Client: My target is a nucleotidyltransferase from Arthrodermataceae: MDRRTLTIEEMQKGLAELDSAMGENEMIYAFSPITVISPGGFLAVSYLKSRETTEDIDIIIDPQWTGDKDIIPALRSLFIAVGDKLELGEKWMNDDVSLFLTQSARQQLFDAAGEQNIVLYDGPNLKVLGAPLEWGLESKLRRIDSKPHHPKVATDIQDILVILKLLTDRNKGPLDRRRVRESNLNGFDILPSEQTLNRVADAYREKYGEEAFC

My starting design is a 71-residue minibinder: DRERLEARLEELQAIVMNEHFPRFDALRNRIEETGDEAEAARLEAELAEVAAELGPVLAQLAEVKEAIKRQ

Predicted complex (target, then binder):
Amino acid sequence: MDRRTLTIEEMQKGLAELDSAMGENEMIYAFSPITVISPGGFLAVSYLKSRETTEDIDIIIDPQWTGDKDIIPALRSLFIAVGDKLELGEKWMNDDVSLFLTQSARQQLFDAAGEQNIVLYDGPNLKVLGAPLEWGLESKLRRIDSKPHHPKVATDIQDILVILKLLTDRNKGPLDRRRVRESNLNGFDILPSEQTLNRVADAYREKYGEEAFC
Amino acid sequence: DRERLEARLEELQAIVMNEHFPRFDALRNRIEETGDEAEAARLEAELAEVAAELGPVLAQLAEVKEAIKRQ
């Protein structure tokens, strides 16, 4: 049975094994280091520290490899091999999240992650950057908006509150509510509702005693 | 020196990207499209030859990368 959740220790061990395997693959090594960005649970566990486990390490691979039929298949085969070797499951690392982004959005997010420079793993052959906090915020707001009573909403709210605290600290004040709602970083023109923003604003105020939005 | 090694690295990477990868792609496509077993066998043998030609290039690439690390 595939492993359902991963600890930071399991994820770090998987990344180190993957990095080593990338160095042993002559074709991948020729073009290493390869950079990926990771939103979702890995960012939440490793950087936000808003929860202790997650189901997988989801990633967006450097868009320079879009359409590649040599490096990308080899890399995905290594994801599977490492998962099997360490008993982390086939999907412990995957790039399925790219299906929910336009091509233009992927490039913009990759550039922004580089500028933000939250480094989650940095080895000789693999570099993992945290996705932009703003994108993580938008993604979780959209998920809450679409399924407001789902059991995962509580987890998403916990992640959002930490993200909002980091963003308001960086901003030295509350965030522009309209800008947050209308950012459209995934590129699909589906915006979270005012109700969803009110819900997270109320939770933020309750937890931190200050306003997330202005 | 470091500049010369980095230029050599880029040169070798370009050879793989511009000469070897396109040959792999073309051969894989022809193998997938053919219904003739004899043609498929010839193409698979040719693919193996292209892969064998890539080996020395990748070995040179690895040597250059290791030399850069020693700088």

How does it sit on the target?

Consultant: Every verdict on binding here comes from prediction, with structures and outcomes alike computed rather than measured. Two binder helices meet the target. On helix 1, Gln13, Val16 and Met17 gather around the target's Phe31, Phe21 lies against its Met27, Phe31, Asp70 and Ile71, and Arg28 forms a salt bridge with its Asp70. On helix 2, Leu58, Leu61 and Ala62 cover the target's Glu26, Met27, Tyr29 and Ala30, while the binder's Lys65, Glu66 and Lys69 all hydrogen-bond to that tyrosine.

Client: In the first trial, does Phe21Val bind more tightly or more loosely than the start?

Consultant: More loosely, the prediction says. Valine is too short to replace the ring: it only grazes the target's Met27 and Asp70 and loses Phe31 and Ile71. The start remains the incumbent, the best design so far, on which the next mutation is made.

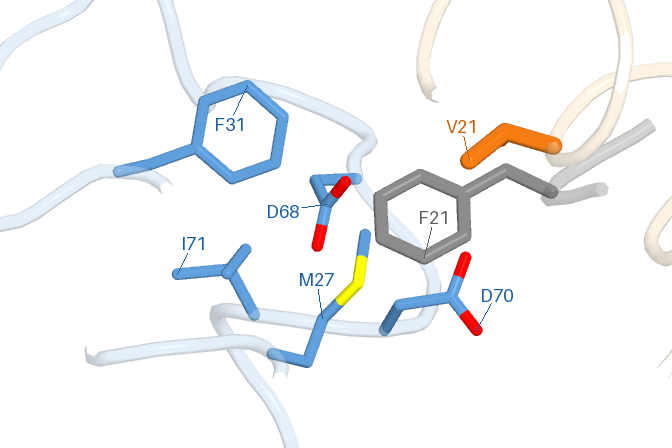
Phe21Val, with the old side chain gray, the new one orange, and target residues including Met27, Phe31 and Ile71 blue. Only one of the repeated predictions is pictured each time, with dashes for its possible hydrogen bonds; some don't hold up in repeat predictions, and the text doesn't count them.

Client: How does Phe21Tyr change binding?

Consultant: It sharply erodes predicted binding. Tyrosine adds only a hydroxyl, which may be hard to accommodate against this largely nonpolar patch. The variant cannot be placed reliably on the target, so no contacts confirm that idea.

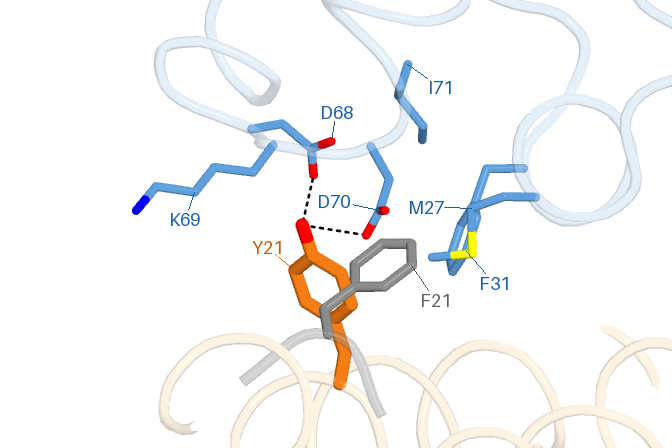
Phe21Tyr beside target Met27, Phe31, Asp70 and Ile71.

Client: Does Leu61Ile make the binder less effective?

Consultant: No, it is predicted to be more effective, and it becomes the incumbent. Both side chains rest on the target's Ala30 from helix 2, so the contacts don't explain the gain. Isoleucine branches nearer the backbone and may simply fit better.

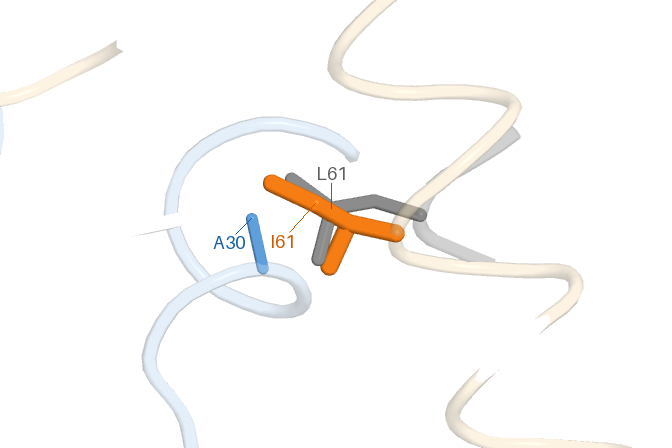
Leu61Ile beside target Ala30.

Client: With Ile61 in place, is Phe21Asn tighter or looser than the incumbent?

Consultant: Far looser, as modelled. The small polar amide just brushes the target's Met27 and Asp70, giving up the ring's hydrophobic packing. The binder's Asp25 also loses a salt bridge to the target's Lys69 and sits near the like-charged Asp70.

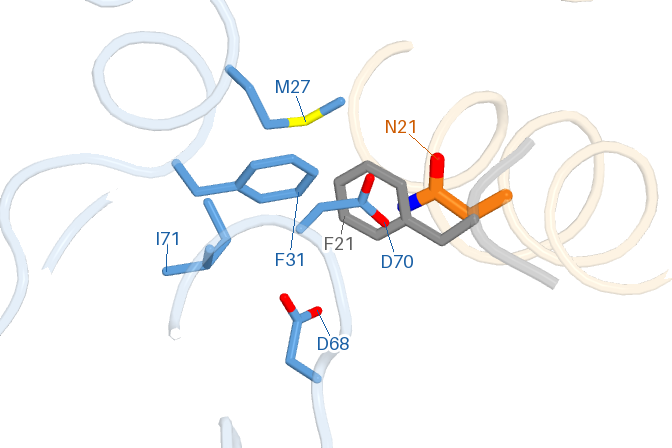
Phe21Asn with target Met27, Phe31, Asp70 and Ile71.

Client: What does Phe21Met do to binding?

Consultant: It erodes computed binding severely. Methionine still lies against the target's Met27 and Asp70 but misses Phe31 and Ile71, and the binder's Asp25 makes the same unfavorable exchange. Hydrophobicity alone seems insufficient without the ring's broad, flat shape.

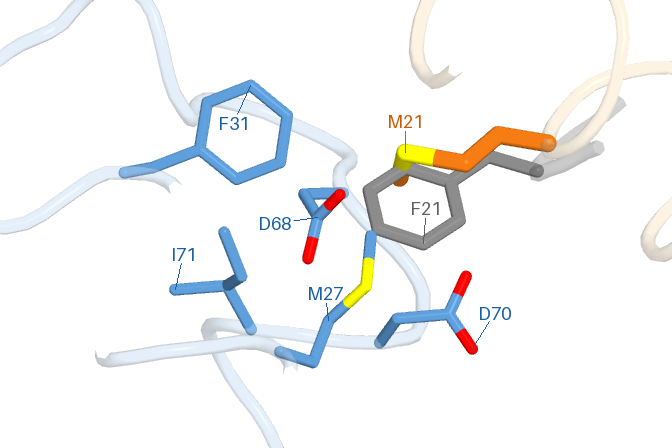
Phe21Met near target Met27, Phe31, Asp70 and Ile71.

Client: Does Phe24Lys render the binder less effective?

Consultant: No, more effective in the prediction. On helix 1, phenylalanine hardly reaches the target's Asp70, whereas lysine lies along that loop residue and forms a salt bridge with it. The charge pairing apparently outweighs the binder's Asp25 again trading its bridge to target Lys69 for proximity to Asp70. The incumbent is now Phe24Lys+Leu61Ile.

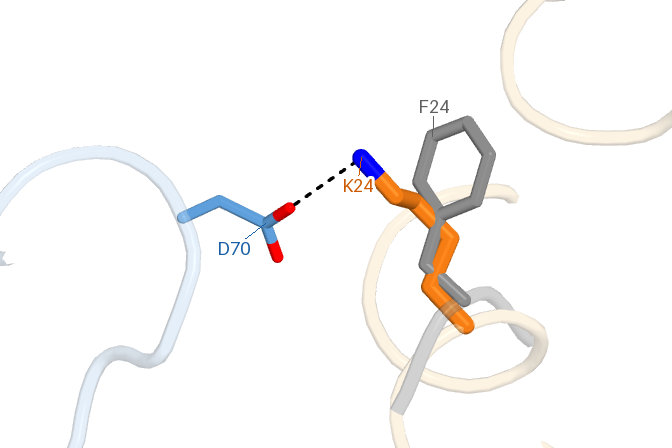
Phe24Lys beside target Asp70.

Client: Does Ala62Lys bind more tightly or more loosely than that?

Consultant: Neither; it is expected to bind about as well, so Ala62 stays. Either residue on helix 2 leans on the target's Tyr29, and the added charge finds no salt-bridge partner.

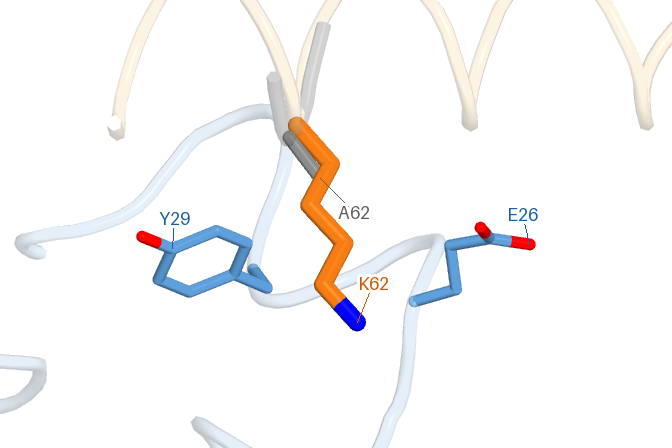
Ala62Lys with target Glu26 and Tyr29.

Client: Briefly, how does Lys65Met affect binding?

Consultant: It greatly weakens predicted binding. From helix 2, lysine hydrogen-bonds to the backbone of the target's Tyr29 and Ser32 and to the Ser32 side chain. Methionine packs against Tyr29 and Ala30 but cannot donate those bonds, which probably accounts for the drop.

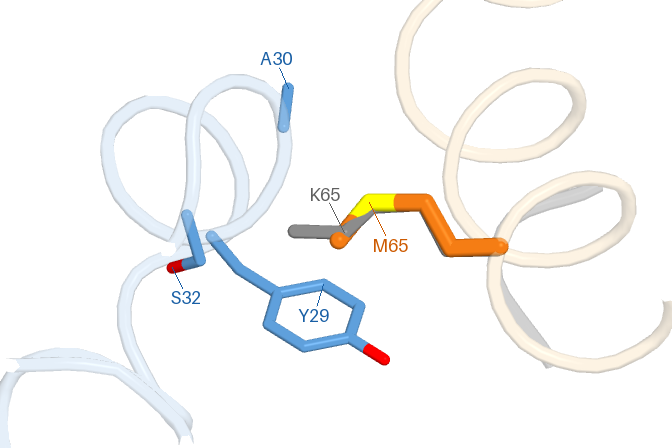
Lys65Met with target Tyr29, Ala30 and Ser32.

Client: Is the binder less effective with Gln13Ser?

Consultant: Yes, less effective as computed. Glutamine reaches from helix 1 to hydrogen-bond with the backbone of the target's Ala30 and lie against Phe31. Serine is polar too, but seems too short for either job and only skims both residues.

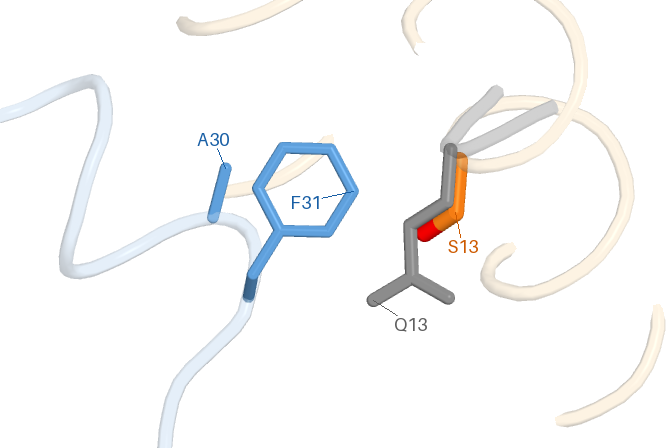
Gln13Ser beside target Ala30 and Phe31.

Client: On the present incumbent, does Phe21Val tighten or loosen binding?

Consultant: Neither; predicted binding is about the same, and Phe21 is kept. Valine again gives up most of the ring's packing, while the binder's Val16 picks up target Met27 and, this time, its Asn29 hydrogen-bonds to target Lys69. The background with Lys24 and Ile61 may cushion the loss, so a mutation's cost can depend on the rest of the design.

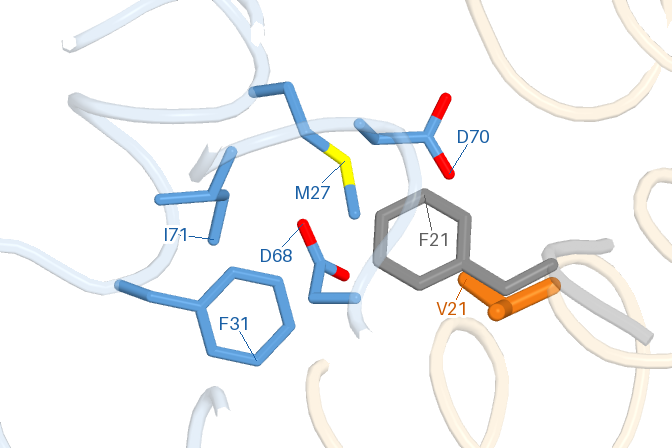
Phe21Val with target Met27, Phe31, Asp70 and Ile71.

Client: How does Lys65Leu alter binding?

Consultant: It erodes modelled binding heavily. Leucine keeps contact with the target's Tyr29 but makes none of lysine's hydrogen bonds to Tyr29 and Ser32. As with methionine, nonpolar packing appears to be a poor substitute.

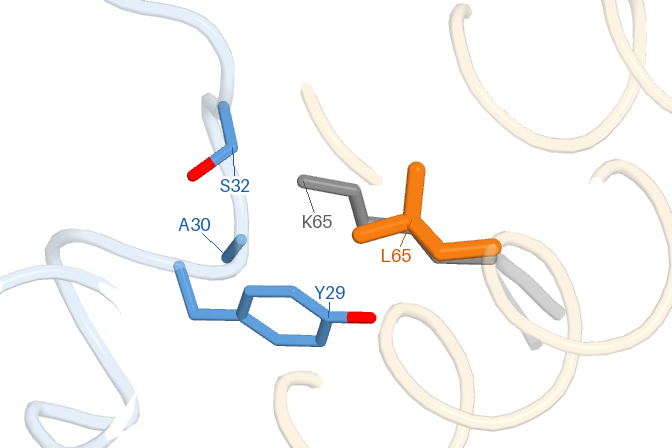
Lys65Leu near target Tyr29, Ala30 and Ser32.

Client: Does Leu54Asn make the binder less effective?

Consultant: No, about equally effective by prediction, and the incumbent stands. This helix 2 position has only glancing contact with the target's Met27 before and after, so there is presumably little packing to lose.

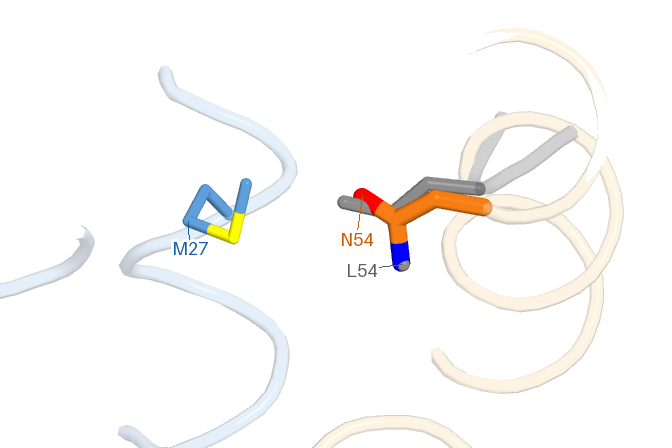
Leu54Asn beside target Met27.

Client: Is Ile61Arg a tighter or a looser binder?

Consultant: Much looser, according to the prediction. Isoleucine sits on the target's small, nonpolar Ala30, where a long, charged side chain is probably hard to bury. That remains an inference, since no dependable bound arrangement emerges for the variant.

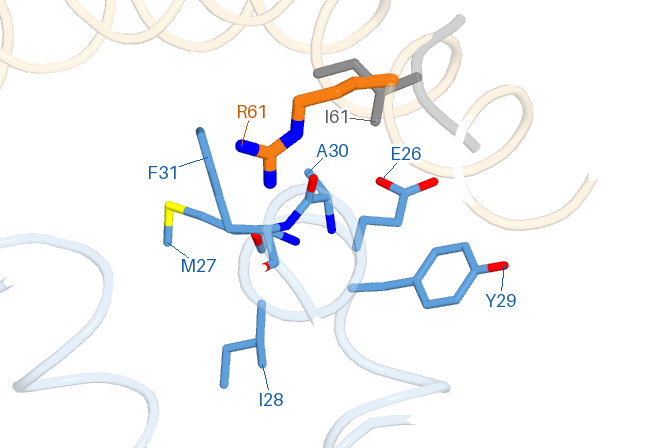
Ile61Arg laid onto the incumbent's pose, with target residues including Glu26, Tyr29 and Ala30.

Client: What is the effect of Met17Ile?

Consultant: It leaves predicted binding essentially as is, and Met17 stays. On helix 1, methionine touches the target's Phe31 and Trp65, while isoleucine keeps only Phe31. The tryptophan contact looks dispensable.

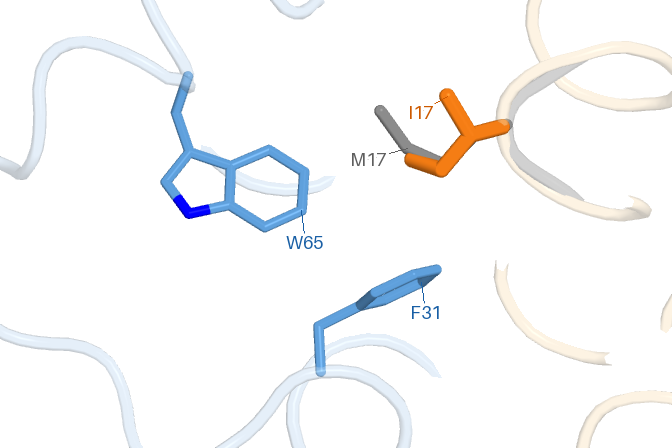
Met17Ile with target Phe31 and Trp65.

Client: Does Lys65Arg leave the binder less effective?

Consultant: Yes, it is computed to be less effective, though the cost is smaller than with methionine or leucine. Arginine retains the packing on target Tyr29 and the hydrogen bonds to Tyr29 and Ser32, so the contacts don't explain the decline. Its bulkier tip may suit the site less well.

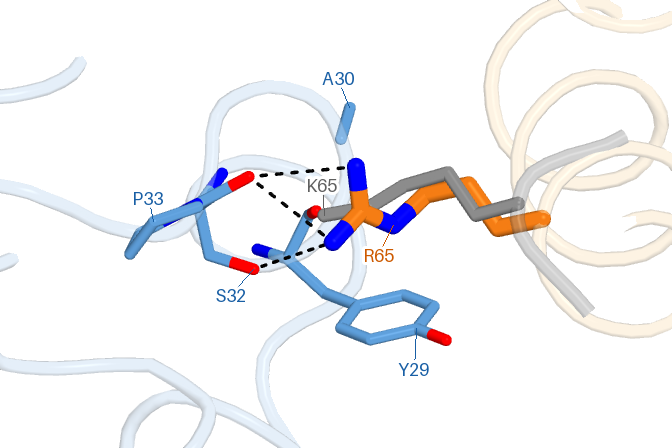
Lys65Arg with target Tyr29, Ala30, Ser32 and Pro33.

Client: Does Met17Val hold the target more tightly or more loosely?

Consultant: Neither; it is expected to hold about as well, and is not carried forward. Like isoleucine, valine keeps the target's Phe31 and lets go of Trp65, suggesting that a modest hydrophobic side chain suffices.

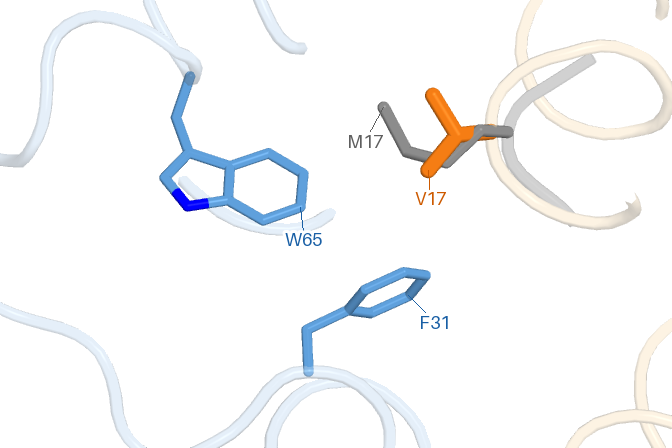
Met17Val beside target Phe31 and Trp65.

Client: How does binding respond to Glu66Tyr?

Consultant: It stays about level in the prediction, so the incumbent is unchanged. Tyrosine on helix 2 scarcely meets the target's Tyr29, and the hydrogen bonds to it from the binder's Glu66 and Lys69 both disappear. They seem to add little, perhaps because water can replace them.

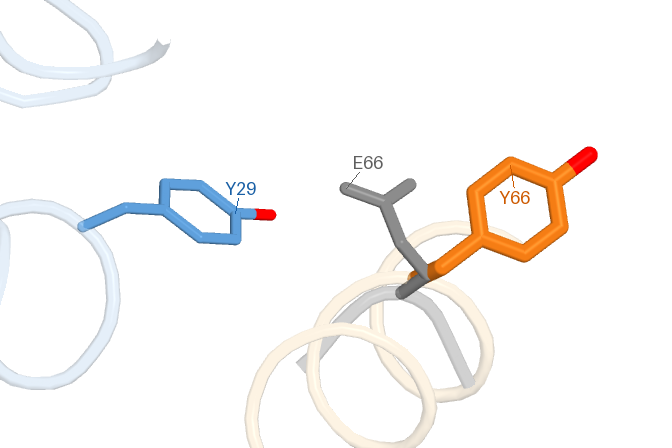
Glu66Tyr beside target Tyr29.

Client: Does Phe21Tyr make the present incumbent less effective?

Consultant: Yes, less effective as modelled, though by less than on the starting design. Tyrosine keeps the target's Met27 and gains packing and a hydrogen bond with Asp68, but no longer packs against Phe31, Asp70 or Ile71. The new polar contact apparently fails to repay that loss.

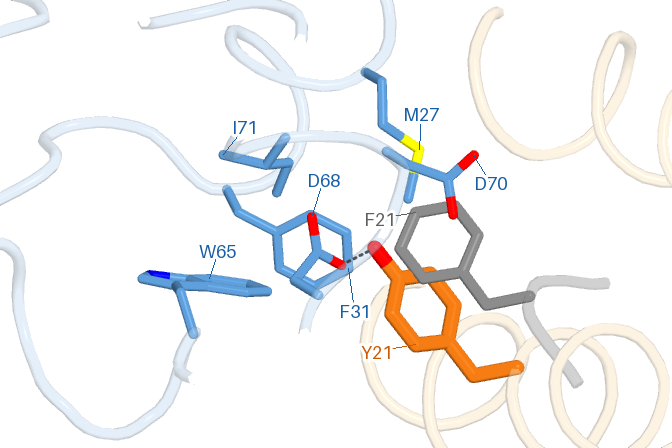
Phe21Tyr with target Met27, Phe31, Asp68, Asp70 and Ile71.

Client: Which design ranks highest overall?

Consultant: Phe24Lys+Leu61Ile, which has a confidently modelled interface and is predicted to bind far better than the start. Its sequence is: DRERLEARLEELQAIVMNEHFPRKDALRNRIEETGDEAEAARLEAELAEVAAELGPVLAQIAEVKEAIKRQ

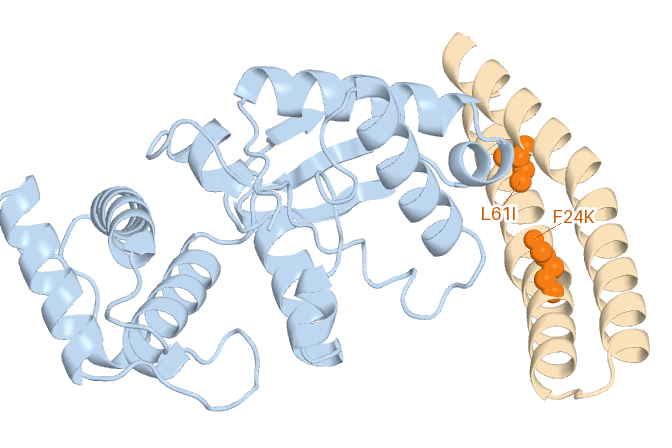
The whole complex, with the target pale blue, the binder pale orange, and the Phe24Lys and Leu61Ile side chains as orange spheres.

Client: What does this target want from a binder?

Consultant: On helix 1, the predictions favor phenylalanine at 21, spanning the target's Met27, Phe31 and Ile71. Tyrosine, methionine and asparagine all fall short, and valine keeps pace only alongside Lys24 and Ile61. They also favor glutamine at 13, long enough to reach the target's Ala30 backbone, and lysine at 24, which joins Arg28 in pairing with the target's Asp70.

On helix 2, they favor a compact hydrophobic residue at 61, isoleucine above leucine, against the target's Ala30, and lysine at 65 to donate hydrogen bonds to the target's Tyr29 backbone and Ser32. Binder positions 17, 54, 62 and 66 tolerate the substitutions tried, so a visible contact is not always an important one. To preserve predicted binding, avoid polar groups at 21, a short side chain at 13, arginine at 61, and nonpolar residues or even arginine at 65.